The target is DNA-directed RNA polymerase subunit Rpo11 from Nitrososphaeria.

Target sequence: MHAEVTHARDKELEFKIHDVDISILYIIQHELQKNADNKFAGVVLKHPLIKEYMLKILTNKNEPYKALGESVESAIKFTNDLAGMLKLTIGN

Starting binder: DNKEIVSFEILLRSLELYLAKVFELIEEILKKLEDDDDDEEFKFLLKKIFKKAKKSGNPYGFYTIILIKIAAVLKNKGNKKEIIELLKKFLNI

Structure prediction before any mutation:
């Protein structure tokens, strides 16, 4: 997996990303959209044949890199919580 | 050169690894339910979803959608019936 900044401003961040499952990016989009300070969070398939994606973030008050980091950490926490609930369901 | 991009890549890799673990747990649940559980409707629906995910060729993508829906039900203290209805909607039945 490799990410490259294509556009960065004070409240705006855009990445080009490849070698990743698009569903990972949709999870991150979902977490970003939960925070009202994030005016926009979008995932776009740039090049279908080479599976190149773009992730774009616009914030109102917060730094975009901080918003992104927090959303991924929230996704990791959510995933861990779900694993715990699944283990309890099967009695492990 | 951007250290924040490297941190983002590390976090994304971590998320991929954690999600792979969740998929392993779902497979383990399906095997245990096949052997032990009395709820034939629940077992049947889970097996259908797992087979559909394997046929899609992108099991992480399909499992991710299911995980989000199951987690929403569990966070709202939903019961087994709510999960069954959610699974039926995914299977379009």
């Amino acid at each position: 997996m490799h990410a490259e900044v294509t556009h960065a401003r004070d409240k705006e961040l855009e990445f080009k990303i490849h070698d990743v499952d698009i569903s990972i990016l949709y999870i991150i989009q979902h977490e970003l959209q939960k925070n009202a300070d994030n005016k926009f969070a979008g995932v776009v398939l740039k090049h279908p044949l080479i599976k190149e994606y773009m992730l774009k973030i616009l914030t109102n008050k917060n730094e975009p890199y901080k918003a992104l980091g927090e959303s991924v950490e929230s996704a990791i926490k959510f995933t861990n919580d779900l694993a715990g609930m699944l283990k309890l369901t099967i009695g492990n | 050169d951007n250290k924040e991009i490297v941190s983002f890549e590390i976090l994304l890799r971590s998320l991929e690894l954690y999600l792979a673990k969740v998929f392993e747990l779902i497979e383990e649940i399906l095997k245990k339910l096949e052997d032990d559980d009395d709820d034939e409707e629940f077992k049947f629906l889970l097996k259908k979803i797992f087979k559909k995910a394997k046929k899609s060729g992108n099991p992480y993508g399909f499992y991710t959608i299911i995980l989000i829906k199951i987690a929403a039900v569990l966070k709202n203290k939903g019961n087994k019936k709510e999960i069954i209805e959610l699974l039926k909607k995914f299977l379009n039945i």

All structures and effects on binding described here are computed predictions, not measurements.

## Round 1: L12→Q

The substitution L12→Q, in helix 1 of the binder, gives a predicted loss. A hydrophobic side chain becomes a polar amide, but neither design can be placed reliably on the target, so contacts cannot explain the difference. The starting design remains the running best.

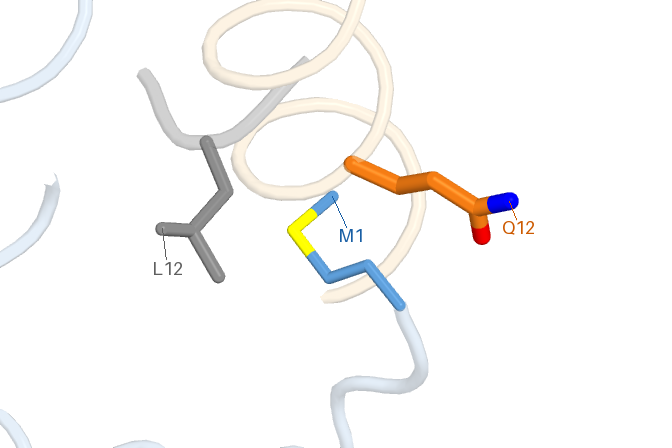
L12→Q near target M1, with the old side chain in gray, the new one in orange and the target in blue. Each close-up shows one of several predicted models, with close polar atoms joined by dashes; the description keeps to bonds found in a majority of the models.

## Round 2: V6→F + Y18→N

With V6→F + Y18→N, both in helix 1, predicted binding is greatly improved, and the pair enters the running best. The binder now adopts a defined pose. Its N18 lies against target T79 and hydrogen-bonds to that residue and to the backbone of target I76, while binder F6 finds no lasting partner. The compact amide plausibly suits this polar spot, though neither substitution is tested alone.

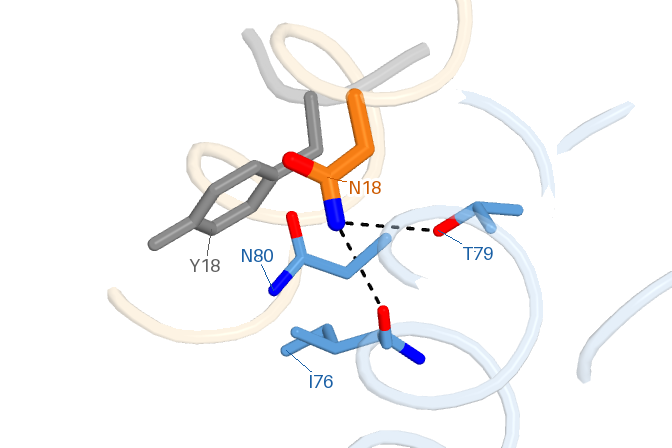
Y18→N with target I76, T79 and N80.

## Round 3: E4→M + L25→D

E4→M + L25→D underperforms badly in silico and is discarded. In the running best, these residues lie toward opposite ends of helix 1, E4 against target Y65 and L25 among target A83, L86, K87 and I90. The variant has no dependable pose. A likely cause is the short, charged aspartate facing a largely nonpolar patch, although M4 may contribute.

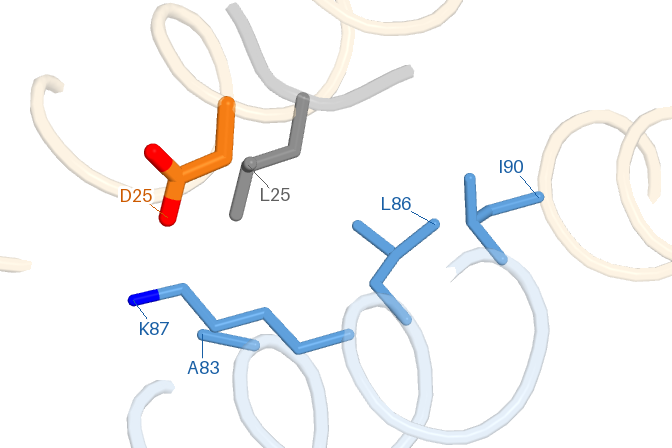
L25→D with target A83, L86, K87 and I90.

## Round 4: K75→N

K75→N, in helix 3, brings a large predicted gain and is carried forward. The lysine rests on target T89, whereas the asparagine has no persistent contact. The binder repositions: its I5 gains target Y65, its L15 gains target V72, and its E4 nears the like-charged target E63. Meanwhile binder F8 leaves target A3 and I17, and binder L11 leaves target I76. The benefit seems to come indirectly, from this reseating of helix 1.

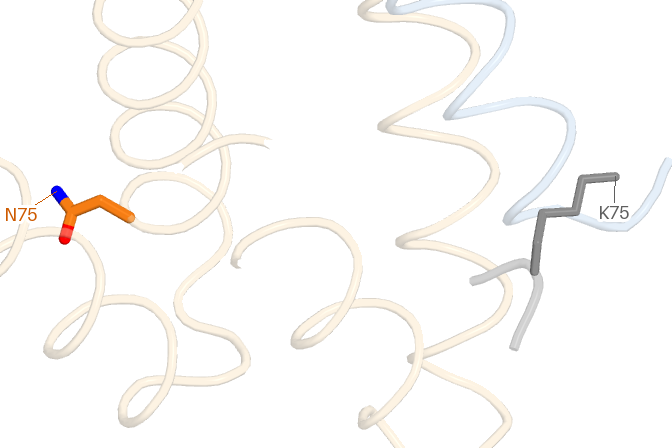
K75→N, with no target residue near enough to draw.

## Round 5: N58→P + I68→V

Predicted binding is sharply reduced by N58→P + I68→V, and the running best stands. Binder N58, in the loop before helix 3, hydrogen-bonds to target H30; proline lacks its amide and only grazes target Y26 and L45. In helix 3, V68 gains a contact with target F78. However, the binder shifts, regaining the F8 and L11 contacts shed in round 4 and separating its I5 from target Y65. Losing the loop's hydrogen bond may permit this movement.

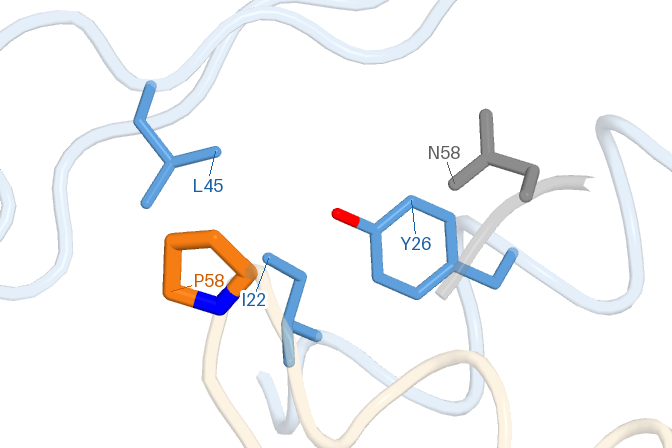
N58→P with target I22, Y26 and L45.

## Round 6: G61→V

G61→V, in the same loop, causes a large predicted loss and is dropped. The glycine just brushes target H30, and the valine reaches target S23 and I27 just as lightly. Elsewhere, binder I5, L15 and L45 lose target Y65, V72 and L86, respectively. The turn may need glycine's small size or backbone freedom, neither of which a branched side chain offers.

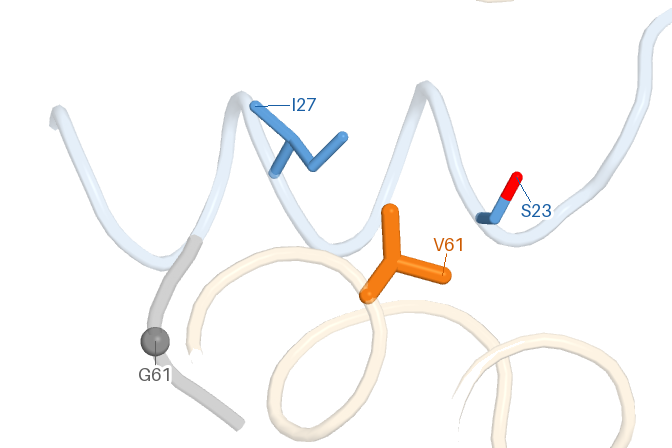
G61→V with target S23 and I27.

## Round 7: N2→R + A53→S

N2→R + A53→S markedly underperforms the running best in silico and is not kept. Neither position, in helices 1 and 2 respectively, holds a target contact before or after, so direct interactions do not explain the result. The pose nevertheless changes, and binder I5, L15 and L45 lose the same partners as in round 6.

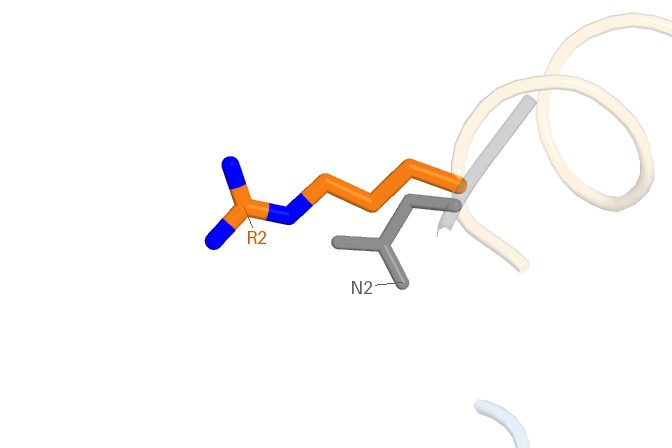
N2→R, with no target residue within drawing range.

## Round 8: E4→S + L25→E

A large predicted loss follows E4→S + L25→E, leaving the running best in place. Serine removes a possible repulsion between binder E4 and target E63, but also replaces the side chain that leans on target Y65. Glutamate puts a charge where binder L25 meets target L86 and I90, and no reliable pose remains. Together with round 3, this suggests that position 25 needs a hydrophobic residue, although both rounds also alter position 4.

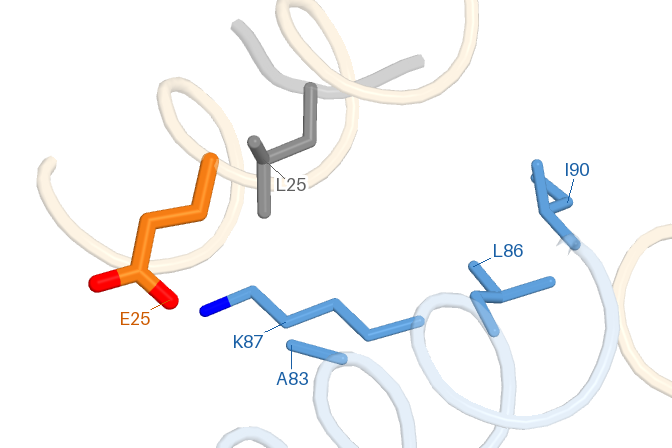
L25→E with target A83, L86, K87 and I90.

## Round 9: I5→Q + N58→L

For I5→Q + N58→L, predicted binding is much reduced, and the pair is set aside. Binder I5 nestles among target A3, V5, F15 and Y65. Glutamine instead meets target E4 and V5 and hydrogen-bonds to the latter's backbone, giving up both aromatic partners as the binder moves. In the loop, L58 loses the bond to target H30 and merely skims target Y26. The new hydrogen bond apparently cannot repay these combined losses.

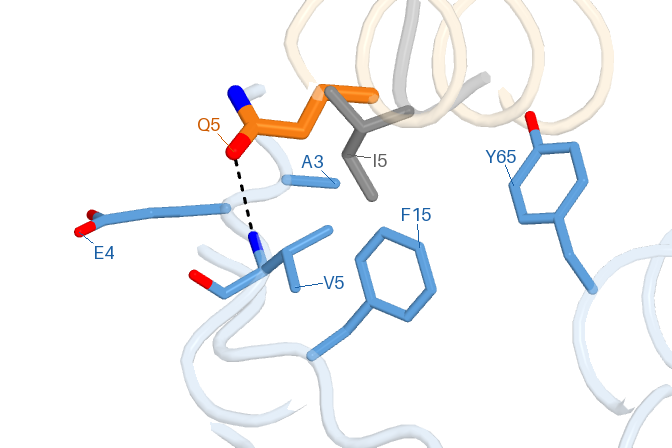
I5→Q with target A3, E4, V5, F15 and Y65.

## Round 10: N58→A + F62→K

N58→A + F62→K produces a steep predicted loss and is rejected. Binder F62, at the start of helix 3, sits against target I27, F78, T79 and L82, a mostly hydrophobic surface suited to an aromatic ring. In the altered pose, neither K62 nor A58 keeps hold of the target. The lost ring, the lost bond to target H30, or both could be responsible.

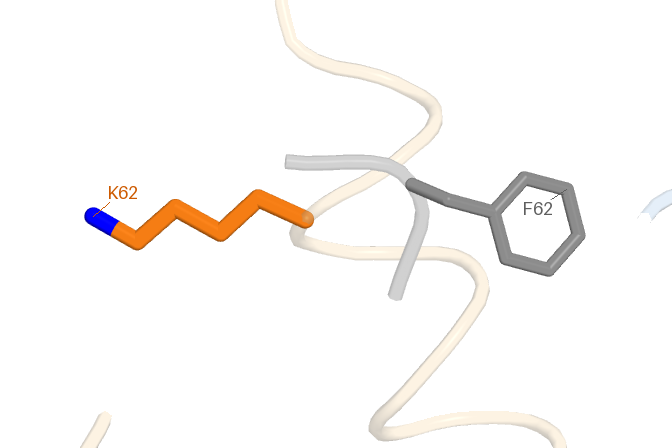
F62→K, with no target residue close enough to show.

## Round 11: L19→H + F62→V

The variant L19→H + F62→V underperforms by a wide margin in silico, so the running best is retained. In helix 1, L19 touches target I24 and T79; the more polar histidine keeps I24 but exchanges T79 for I27. Binder V62 holds none of the phenylalanine's contacts, and binder V22 slips off target L86. Position 62 may need reach as well as hydrophobicity, though the histidine clouds that inference.

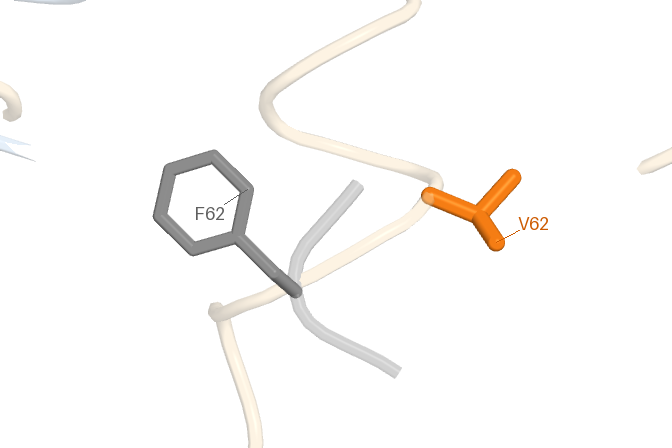
F62→V, with no target residue near enough to appear.

## Round 12: L12→V + N18→L

With L12→V + N18→L, predicted binding is strongly reduced, and neither is kept. Binder L12 contacts target M1 and I28, while the shorter valine meets M1 and V72 in a shifted pose. Binder L18 lies on target I76 and T79 but cannot reproduce the asparagine's hydrogen bonds to target T79 and N80. Both new residues still touch the target, which suggests that fit and polar pairing matter more than contact alone.

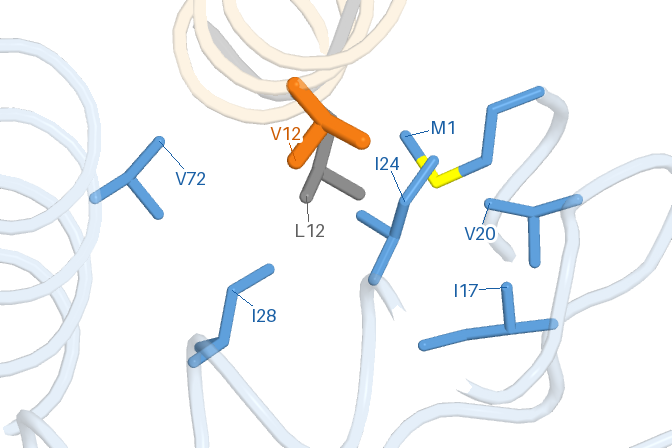
L12→V with target M1, I17, V20, I24, I28 and V72.

## Round 13: F8→W + E16→M

F8→W + E16→M, both in helix 1, results in a large predicted loss and is discarded. Binder F8 fits against target F15, L68 and V72; the bulkier tryptophan lies instead on target Y65, L68 and G69. At position 16, methionine retains target I24 but trades target M1 for V20. Binder L15 also loses target I28 and V72, consistent with an oversized ring displacing the helix, although M16 may share the blame.

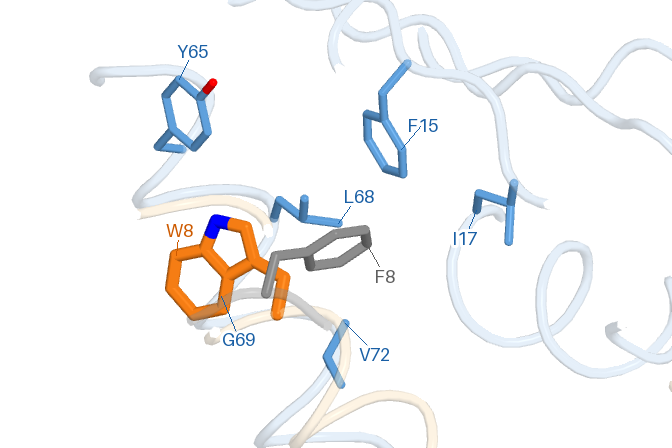
F8→W with target F15, I17, Y65, L68, G69 and V72.

## Round 14: I26→N + F62→R

Predicted binding is far lower with I26→N + F62→R, and the running best holds. Binder I26, in helix 1, covers target L86, a contact that asparagine fails to maintain. As the pose changes, binder R62 abandons the phenylalanine's hydrophobic site and only glances off target D21 and S23. Both substitutions replace nonpolar contacts with groups that prefer water, which probably accounts for the result.

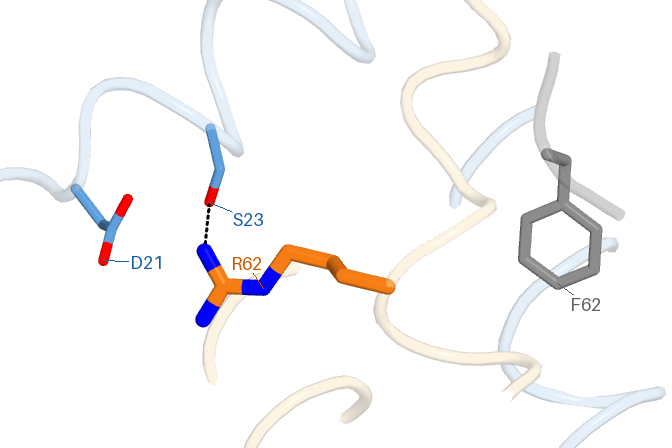
F62→R with target D21 and S23.

## Round 15: L45→H + K48→M

In silico, L45→H + K48→M underperforms heavily and is not carried forward. Both residues belong to helix 2, where L45 lies against target M85, L86 and T89, and K48 against target M85. Neither replacement stays in contact, and in the resulting pose binder I29 also loses target L86. Helix 2 thus appears to help brace the binder on this end of the target helix.

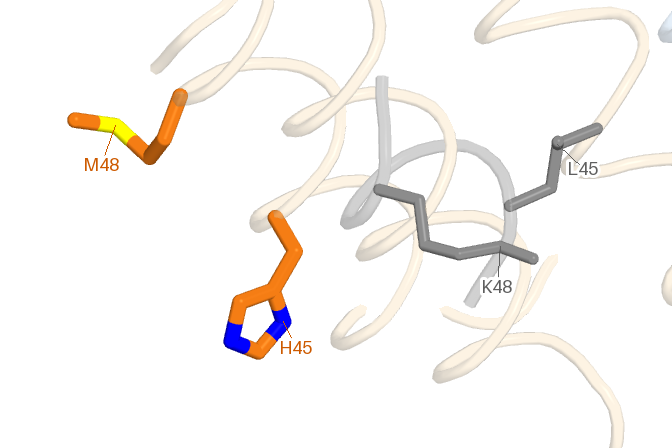
L45→H + K48→M, with no target residue close enough to draw.

## Round 16: N2→R + A71→F

N2→R + A71→F yields a predicted gain and becomes the running best. Neither position engages the target steadily before or after, so contacts leave the gain unexplained. Since R2 also appears in the losing pair of round 7, F71 in helix 3 may be the helpful change, perhaps through packing within the binder, but no variant isolates it.

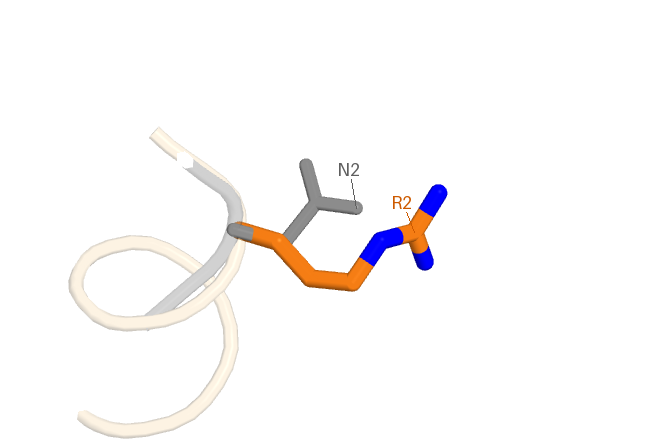
N2→R, with no target residue close enough to include.

## The resulting interface

The best design overall comes from round 16 and carries N2→R + V6→F + Y18→N + A71→F + K75→N. It has a confidently modelled interface and a large predicted gain over the start.

Final binder: DRKEIFSFEILLRSLELNLAKVFELIEEILKKLEDDDDDEEFKFLLKKIFKKAKKSGNPYGFYTIILIKIFAVLNNKGNKKEIIELLKKFLNI

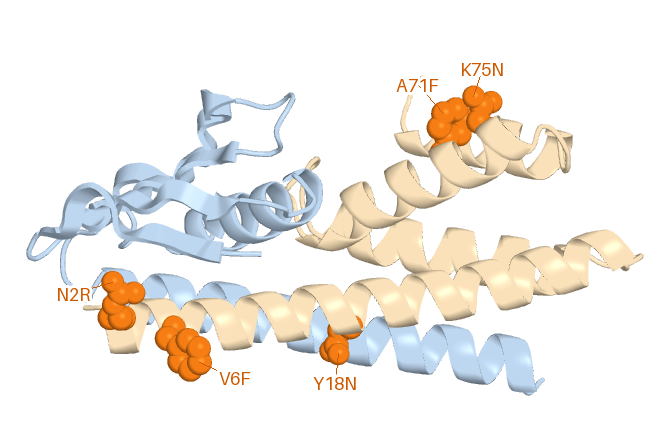
The final complex, with the target in pale blue, the binder in pale orange and the substituted side chains as orange spheres.

The predictions favor a long hydrophobic stripe on binder helix 1. At one end, I5 and F8 engage the target surface around F15, Y65 and L68. In the middle, L12, L15 and L19 cover target I24, I28 and V72. At the other end, V22, L25, I26 and I29 surround target L86. Aliphatic side chains suit this stripe, with phenylalanine at position 8. Variants carrying an acid at 25, a polar residue at 5, 19 or 26, or a larger ring at 8 all fare much worse, though each includes a second substitution.

The other binder helices broaden the nonpolar surface, with L45 against target M85 and T89, and F62 against target I27, F78 and L82. The predictions favor keeping that leucine and that aromatic ring: every variant with a charged or smaller residue at 62 loses the site.

Polar groups are favored where they have partners. Binder N18 hydrogen-bonds to target T79 and N80, binder E9 to target H2, and the backbone of binder Y60 to target H30, while binder K69 forms a salt bridge with target D21. In the binder loop, G61 is preferred over valine, and every variant replacing N58 fares worse, although N58 is not among the final contacts.

Of the retained substitutions, only N18 steadily touches the target, so positions outside the interface also seem to matter. Above all, the predictions favor a pose that holds binder I5 on target Y65 and binder L15 on target V72, and disfavor changes, near or distant, that pull these pairs apart.